The target is an IS891/IS1136/IS1341 transposase from Cyanophyceae, possibly a single domain of it.

Target sequence: MLKAFKYRIYPTSEQSVLLAKSFSCARWFDNYALNLTSETYKQTGKGLSRNEIIKLLPSLKKEYEWLSEVPSQVLQQAALNLSSAFLNFFEGRAKYPNFKKKQNRQSIRFPQHCKLKNNVLVLPKIGKVYCQVSRPPEGNLKSVTVSVNPSGEYFVSSLYDDGKDLPQKSTSRLRGSAEITVEA

Starting minibinder sequence: MSLEEEKKEMLDFMKEQLADVLEDFGIDPSKVEFDEEFLKNPDNLSGAAMFDYFDRLYKKYKQ

This is the structural model for those sequences.
Amino acid sequence: MLKAFKYRIYPTSEQSVLLAKSFSCARWFDNYALNLTSETYKQTGKGLSRNEIIKLLPSLKKEYEWLSEVPSQVLQQAALNLSSAFLNFFEGRAKYPNFKKKQNRQSIRFPQHCKLKNNVLVLPKIGKVYCQVSRPPEGNLKSVTVSVNPSGEYFVSSLYDDGKDLPQKSTSRLRGSAEITVEA
Amino acid sequence: MSLEEEKKEMLDFMKEQLADVLEDFGIDPSKVEFDEEFLKNPDNLSGAAMFDYFDRLYKKYKQ
Repeated sequence: MLKAFKYRIYPTSEQSVLLAKSFSCARWFDNYALNLTSETYKQTGKGLSRNEIIKLLPSLKKEYEWLSEVPSQVLQQAALNLSSAFLNFFEGRAKYPNFKKKQNRQSIRFPQHCKLKNNVLVLPKIGKVYCQVSRPPEGNLKSVTVSVNPSGEYFVSSLYDDGKDLPQKSTSRLRGSAEITVEA
Repeated sequence: MSLEEEKKEMLDFMKEQLADVLEDFGIDPSKVEFDEEFLKNPDNLSGAAMFDYFDRLYKKYKQ
């Protein structure tokens, strides 16, 4: 079963700069890919596939060195999120994706290669970040989402797989949710 | 709304988007001279053109 645990984190000033760059690069790549997909859709009747969006990144990183300052996973996850937004639009579950502005709360997902142990969160390229673990997580870490609120406070939402297939006390009223948020 | 008002609104919006990312990269937007004629041209307000334009600003103003 997948469960989410939310903790307060305390990046250094240098780490906060890298995180801010990561938020902006993800947003700018999203808008680049959105524009290109929209133009392709106008011309051919089909947008870019998930893999086609991801394949934009090697050339973009060569041409625009500032994209290489952020973790590659963050840009890859932005491509996946955009592809999902298009799928939801085409299947009638959502409106067409909009150009993204900077939000009051910003977040980025690291889908792999993170560790959380002994109040230390290890993020690719960002490094070791102090994490206030109020309740120990259970299971294997799958992914993390780092966020910042308008006050400049940083949080991590960590997704764990506890290896359990079914609830310990089964009732028909408790089905469906695979995610639980634990406040830090 | 007139065409000139729409161009002004788009210019202001695009300058805001550029200012946001410039700040994140440690570049003070108040010190940047934006090419307003470039940003007023609708052909330049594509994602690719904006990537190129930010790259030019980044290279010119990075420290």

None of these binders has been made or tested, and every structure and binding effect is a computed prediction.

What happens when the binder takes Leu18 to Arg in its first helix and Tyr58 to His in its third?

Result: Predicted affinity decreases sharply, and the starting sequence remains the working design. Leu18 originally rests against the target's Trp28, while Tyr58 lies against target Glu65 and Trp66 and hydrogen-bonds to Glu69. The variant cannot be placed reliably on the target. A charge at a greasy contact and a ring too short to reach Glu69 are both plausible causes.

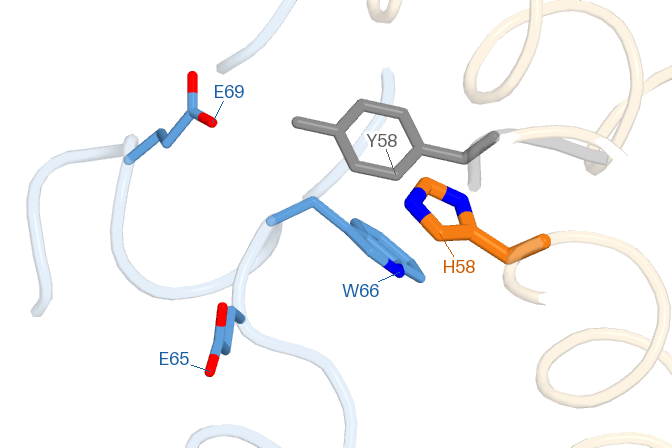
Tyr58 to His near target Glu65, Trp66 and Glu69, with the old side chain in gray, the new one in orange and target residues in blue. Each close-up shows one of several predicted models, with close polar atoms joined by dashes; a bond that most other predictions lack is treated as absent in the text.

How does the binder respond to Gln17 to Glu in the first helix, together with Gly47 to Ala in the third?

Result: The pair is predicted to weaken binding and is dropped. Gln17 touches the target's Phe99, whereas Glu17 forms a salt bridge with target Arg27 and meets Trp28, hydrogen bond included. Ala47 keeps the backbone hydrogen bond to target Asn35 and adds contact with Tyr32 and Asn35. Elsewhere, binder Phe51 loses target Leu67. The contacts mostly look like gains and do not readily explain the outcome.

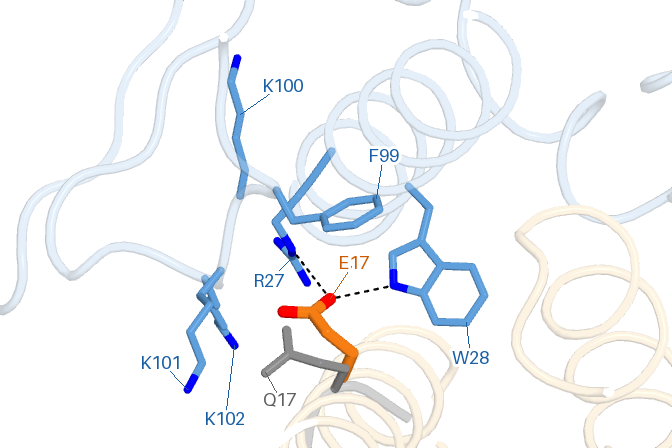
Gln17 to Glu, with target Arg27, Trp28, Phe99 and Lys100 through Lys102.

What do the binder replacements Leu18 to Trp and Tyr58 to Phe do?

Result: The predicted effect is negative, so the working design stands. Trp18 makes no lasting contact where leucine touched the target's Trp28. Phe58 keeps target Trp66 but leaves Glu65 and has no hydroxyl for Glu69. Binder Val21 and Met50 also lose Trp28, and Ala48 loses target Tyr32, although Phe51 gains target Asn31 and Asn35. Thinner coverage of Trp28 and the missing hydrogen bond may both contribute.

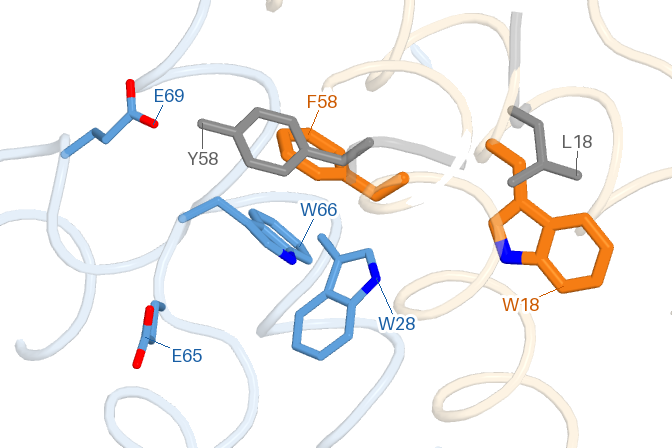
Tyr58 to Phe and Leu18 to Trp, with target Trp28, Glu65, Trp66 and Glu69.

Suppose the binder receives Phe13 to Tyr, Phe54 to Leu and Asp55 to Arg. What follows?

Result: This variant is predicted to diminish binding greatly and is set aside. In the working design, Phe13 of the first helix sits against the target's loop residues Phe99 and Lys101. On the third helix, Phe54 touches target Trp28 and Trp66, and Asp55 touches Tyr64 and hydrogen-bonds to Trp66. No trustworthy complex emerges, so the added hydroxyl, the lost ring and the reversed charge cannot be judged separately.

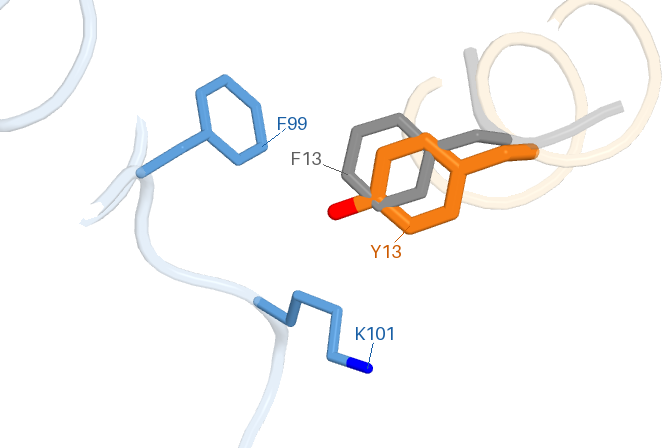
Phe13 to Tyr beside target Phe99 and Lys101, with the variant laid onto the earlier design's pose.

What about Ser46 to Asn, in the binder loop before the third helix, with Gly47 to Ala and Phe51 to Tyr?

Result: The combination is predicted to be very harmful and is not kept. Ser46 only grazes the target's Asn35, to which Gly47 makes its backbone hydrogen bond. Phe51 fills a hydrophobic pocket of target Trp28, Phe29, Tyr32, Tyr64, Trp66 and Leu67. Burying a hydroxyl there could be costly, but the variant's placement is too uncertain to confirm this.

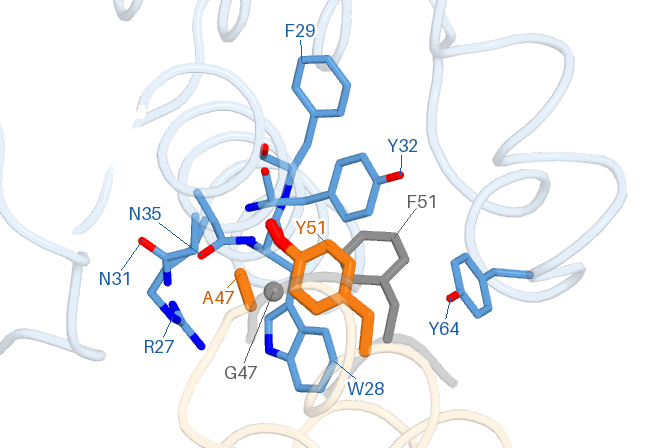
Phe51 to Tyr and Gly47 to Ala, with target Arg27, Trp28, Phe29, Asn31, Tyr32, Asn35 and Tyr64.

Where does the binder end up with Val21 to Gly in the first helix and Phe51 to Met in the third?

Result: Predicted affinity increases, and this variant becomes the working design. Val21 pressed on the target's Ser24 and Trp28, which glycine hardly reaches. Met51 occupies the same pocket as phenylalanine, losing only Phe29. Binder Asp24 gains salt bridges to target Arg27 and Lys102, while binder Phe25 leaves Glu69 and Met50 loosens from Trp28. Less bulk and a more flexible pocket residue may let the helices settle differently, though neither replacement is tested alone.

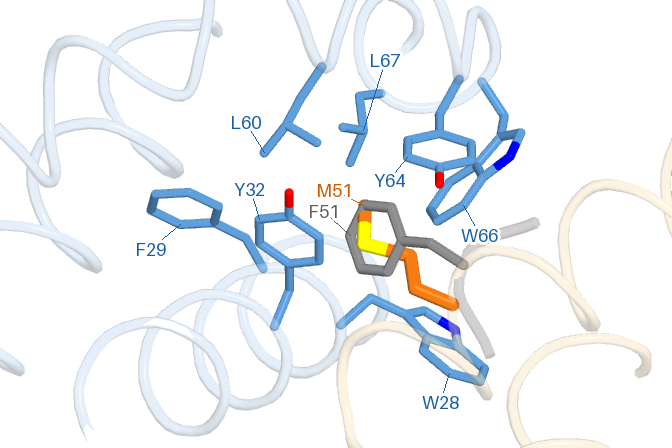
Phe51 to Met among target Trp28, Phe29, Tyr32, Leu60, Tyr64, Trp66 and Leu67.

How does the working design fare with Glu16 to Asn and Asp55 to Val?

Result: A large decrease in affinity is predicted, and both replacements are discarded. Glu16, on the binder's first helix, has no consistent target partner, whereas Asp55 touches the target's Tyr64 and hydrogen-bonds to Trp66. The variant has no dependable binding position. Valine is the likelier culprit, since its side chain cannot hydrogen-bond and its branching suits a helix poorly.

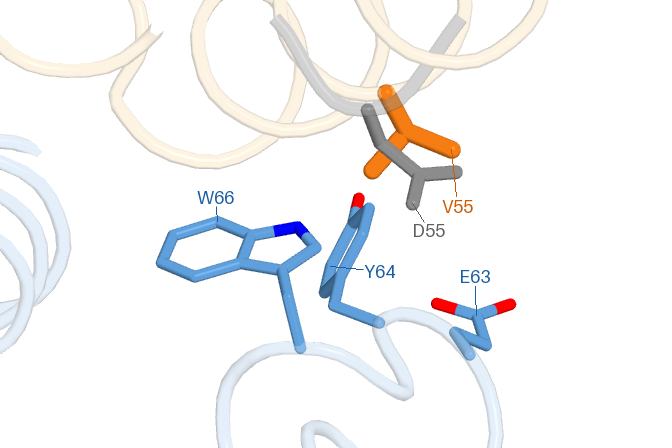
Asp55 to Val near target Glu63, Tyr64 and Trp66.

What comes of Phe13 to Trp, Phe25 to Met and Gly47 to Ile in the binder?

Result: Together they are predicted to weaken binding severely, leaving the working design unchanged. Trp13 keeps the target's Phe99 and Lys101 and adds Asn31. Ile47 presses on target Asn31, Tyr32, Asn35 and Phe99, which glycine only skims. Met25, in the first helix, retains target Lys21 but gives up Cys25 and Trp66. Binder Asp24 loses its hydrogen bond to target Ser24, although Glu23 gains a salt bridge to Lys102. The added bulk may be wedging the surfaces apart while methionine leaves a patch uncovered.

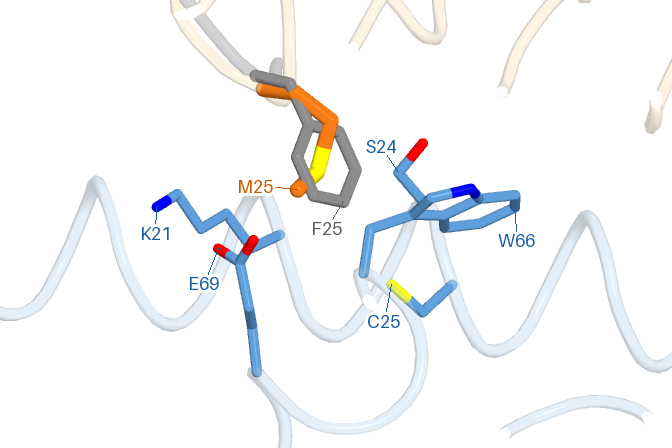
Phe25 to Met, with target Lys21, Ser24, Cys25, Trp66 and Glu69.

Within the binder's third helix, what is the effect of Ala48 to Phe with Phe54 to Ala?

Result: The predicted effect is strongly negative, and the variant is abandoned. Ala48 lies against the target's Tyr32 and makes a backbone hydrogen bond to Asn35, while Phe54 spans target Trp28 and Trp66. No convincing complex is found. The pair may crowd a tight spot while emptying the space between the tryptophans.

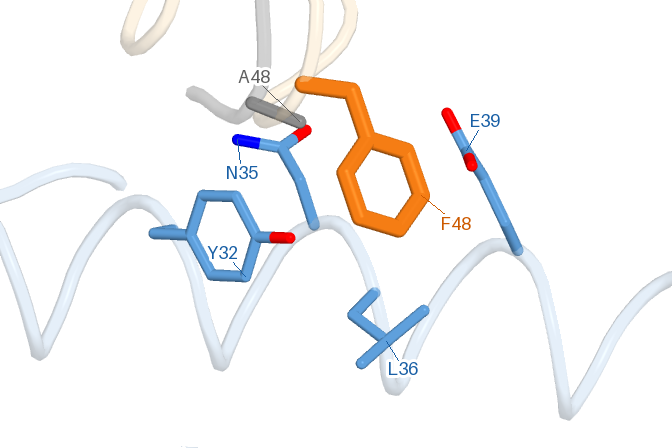
Ala48 to Phe beside target Tyr32, Asn35, Leu36 and Glu39.

What should we expect from Ser46 to Thr and Asp55 to Asn in the binder?

Result: These replacements are predicted to boost binding, and both enter the working design. Thr46, like serine, only brushes the target's Asn35. Asn55 preserves aspartate's contact with target Tyr64 and its hydrogen bond to Trp66. Elsewhere, binder Glu16 gains a hydrogen bond to target Gln103 and Glu23 a salt bridge to Lys102, while Ala48 leaves Tyr32. Shedding a negative charge near target Glu63 and Glu65 may help, provided shape and hydrogen bonding survive, as they would not with valine or arginine.

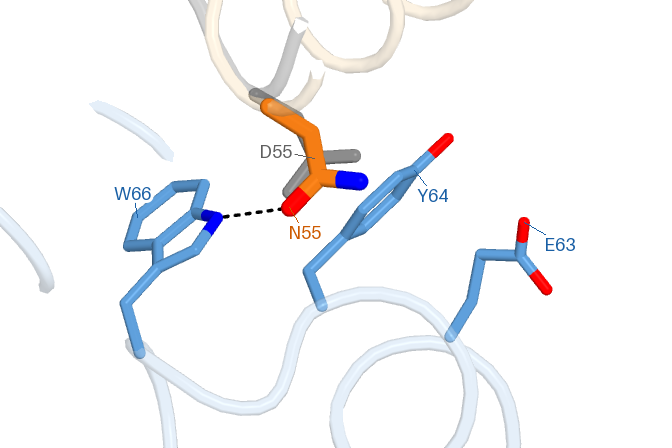
Asp55 to Asn near target Glu63, Tyr64 and Trp66.

How do Phe13 to Tyr, Glu16 to Ala and Phe54 to Trp play out in the binder?

Result: Predicted affinity decreases steeply, so none is retained. Tyr13 holds the target's Lys101 but loses Phe99, and Ala16 cannot hydrogen-bond to Gln103. Trp54 touches the same two target tryptophans as before. Binder Gln17, which in the working design touches target Trp28 and hydrogen-bonds to Asn31, loses both, and Glu23 loses its salt bridge. Ala48 regains target Tyr32 and Asn35, but the first helix appears to be slipping.

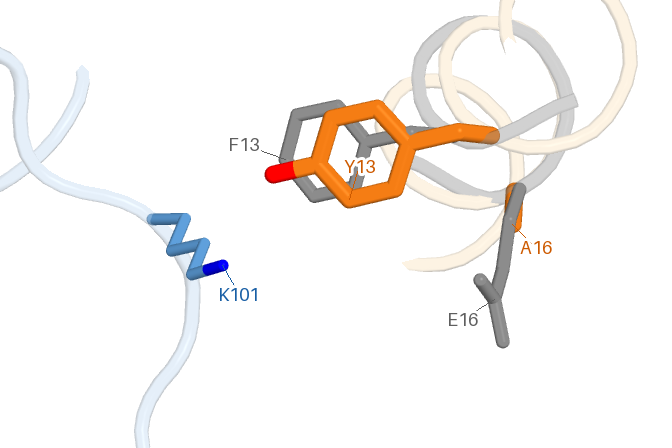
Phe13 to Tyr and Glu16 to Ala near target Lys101, with the old binder laid onto the new pose.

What if the binder carries Phe13 to Thr and Met51 to Leu?

Result: This is predicted to be harmful, and the working design stays. Thr13 scarcely reaches the target's Lys101 and no longer touches Phe99. Leu51 matches methionine's contacts with target Trp28, Tyr32, Tyr64 and Trp66. Binder Glu16, Gln17 and Glu23 lose their polar links to target Gln103, Asn31 and Lys102, respectively. That pattern points toward the missing ring at position 13, without clearing leucine.

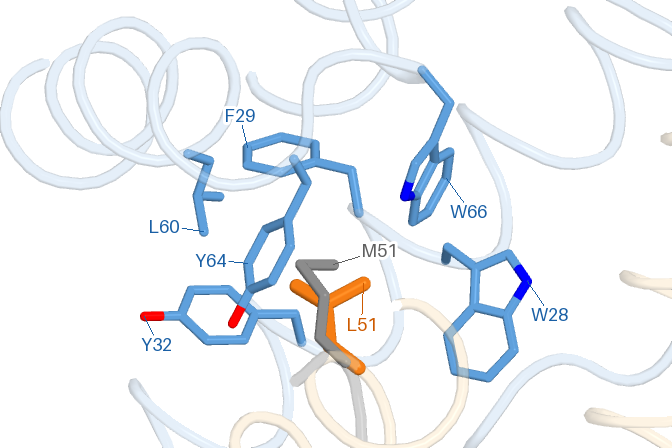
Met51 to Leu among target Trp28, Phe29, Tyr32, Leu60, Tyr64 and Trp66.

What happens with Met14 to Tyr and Glu16 to Gln in the binder's first helix, plus Phe54 to Tyr in its third?

Result: The trio is predicted to strengthen binding and is carried forward as the working design. Tyr14 lightly touches the target's Asn35 and Phe99, where methionine had no stable contact. Gln16 gives up the hydrogen bond to target Gln103, and Tyr54 stays against Trp28 and Trp66. Binder Phe13 gains target Asn31, and binder Lys62 forms a salt bridge with Glu65. These additions may explain the gain, but no single replacement can be credited.

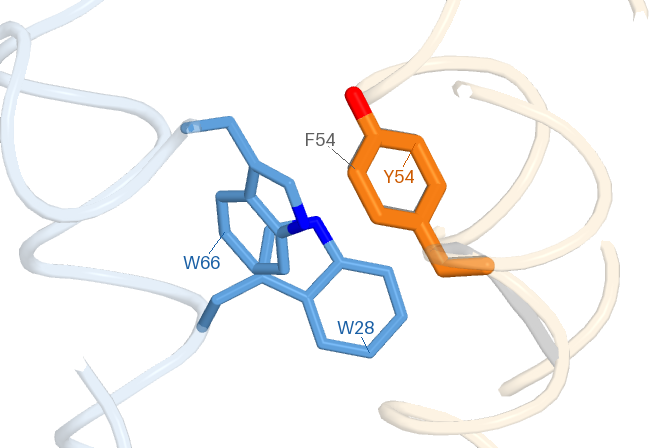
Phe54 to Tyr, with target Trp28 and Trp66.

Along the binder's first helix, what do Met10 to Phe, Gln17 to Arg and Asp24 to Asn bring?

Result: Binding is predicted to weaken drastically, and the variant is rejected. Met10 ordinarily touches the target's Phe99, and Gln17 meets Trp28 and hydrogen-bonds to Asn31. Asp24 hydrogen-bonds to target Ser24 and forms salt bridges with Arg27 and Lys102. The variant cannot be positioned with any certainty. Removing an acid and adding a base beside this positive patch probably creates an electrostatic mismatch.

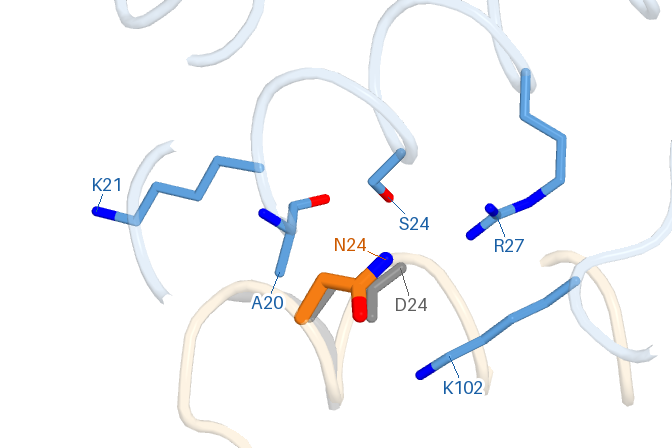
Asp24 to Asn near target Ala20, Lys21, Ser24, Arg27 and Lys102, with the variant laid onto the earlier design's pose.

On the binder's third helix, how do Asn55 to Trp and Tyr58 to His fare?

Result: The predicted effect is negative and large, so neither stays. Trp55 spreads over the target's Tyr64, Glu65 and Trp66, trading the hydrogen bond to Trp66 for one to the backbone of Glu63. His58 only glances off Trp66, losing tyrosine's contact with Glu65 and hydrogen bond to Glu69. Binder Lys62 also loses its salt bridge. A broader side chain at 55 apparently cannot make up for these specific links.

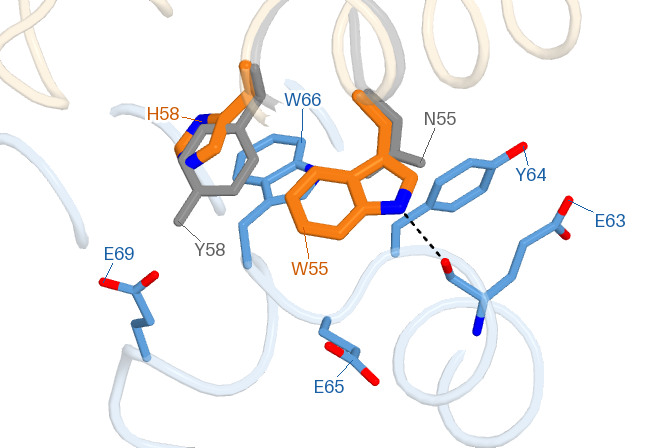
Asn55 to Trp and Tyr58 to His, with target Glu63, Tyr64, Glu65, Trp66 and Glu69.

What follows from Leu18 to Ala and Asp20 to Pro in the binder's first helix?

Result: They are predicted to diminish binding heavily and are left behind. Leu18 normally covers part of the target's Trp28, and Asp20 lies against Lys102. The variant yields no credible complex. Alanine may be too short for the tryptophan, and proline, lacking a backbone amide hydrogen, may disrupt the helix.

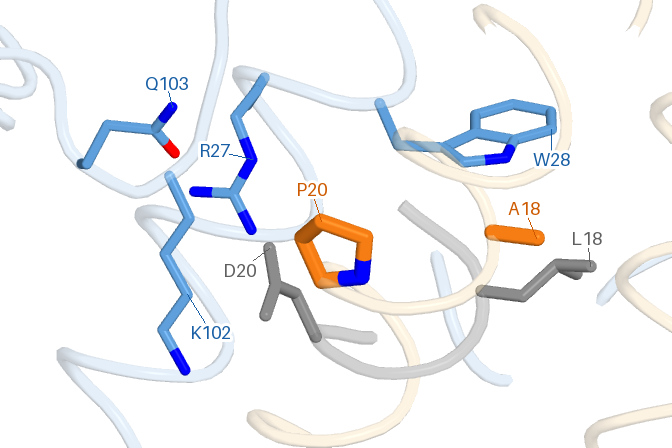
Asp20 to Pro and Leu18 to Ala, with target Arg27, Trp28, Lys102 and Gln103.

How does the binder do with Gln17 to Glu alongside Met51 to Phe?

Result: Predicted affinity decreases, and the working design is kept. Glu17 stays on the target's Trp28 and exchanges Asn31 for a salt bridge to Arg27 and a hydrogen bond to the backbone of Lys102. Phe51 keeps all of methionine's partners and adds target Phe29, Leu60 and Leu67. These richer contacts do not explain the decline, though both variants containing Glu17 form that salt bridge and fall short.

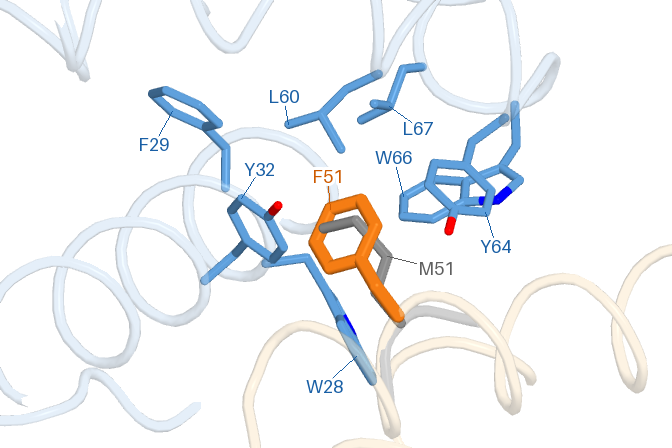
Met51 to Phe among target Trp28, Phe29, Tyr32, Leu60, Tyr64, Trp66 and Leu67.

What is the effect of Phe25 to Glu, Gly47 to Gln and Met50 to Trp in the binder?

Result: The set is predicted to be highly harmful and is not adopted. Phe25 covers the target's Lys21, Cys25 and Trp66, Gly47 hydrogen-bonds through its backbone to Asn35, and Met50, on the third helix, just grazes Trp28. The variant finds no reliable fit. A charge on a largely nonpolar patch and extra bulk along the third helix could each be responsible.

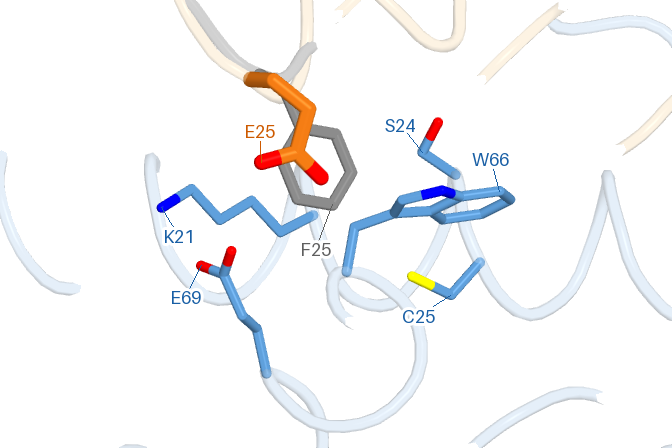
Phe25 to Glu near target Lys21, Ser24, Cys25, Trp66 and Glu69, with the variant laid onto the earlier design's pose.

The best design overall carries Met14 to Tyr, Glu16 to Gln, Val21 to Gly, Ser46 to Thr, Phe51 to Met, Phe54 to Tyr and Asp55 to Asn. It is predicted to bind much more strongly than the starting binder, and its interface is modelled with confidence.

Final sequence: MSLEEEKKEMLDFYKQQLADGLEDFGIDPSKVEFDEEFLKNPDNLTGAAMMDYYNRLYKKYKQ

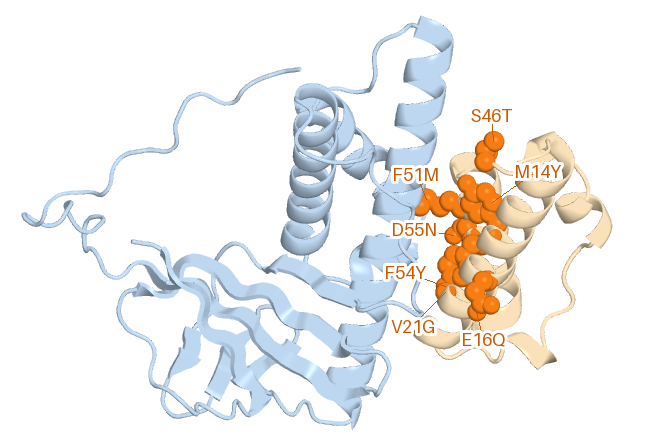
The whole final complex, with the target in pale blue, the binder in pale orange and side chains that differ from the start as orange spheres.

What, then, does this target want from a binder? Because replacements always come in groups, each preference is an inference. The predictions favor moderately sized hydrophobic side chains over the target's Trp28, Tyr32, Tyr64 and Trp66: binder Leu18, a flexible Met51, a single aromatic ring at 54, and Phe25 reaching toward target Cys25. Binder Phe13, with Met10 nearby, suits the target's Phe99 loop.

Around that core, the predictions favor matched polar groups. Binder Asp24 and Glu23 face the basic patch of target Arg27 and Lys102, and neutral Gln17 hydrogen-bonds to Asn31. At the target's acidic edge, binder Asn55 hydrogen-bonds to Trp66, Tyr58 reaches Glu69 and Lys62 pairs with Glu65.

The predictions also favor staying small at binder positions 21, 47 and 48, and avoiding charges in the core, proline in the first helix, loss of Tyr58 and bulky additions, which can touch more of the target while lowering predicted affinity.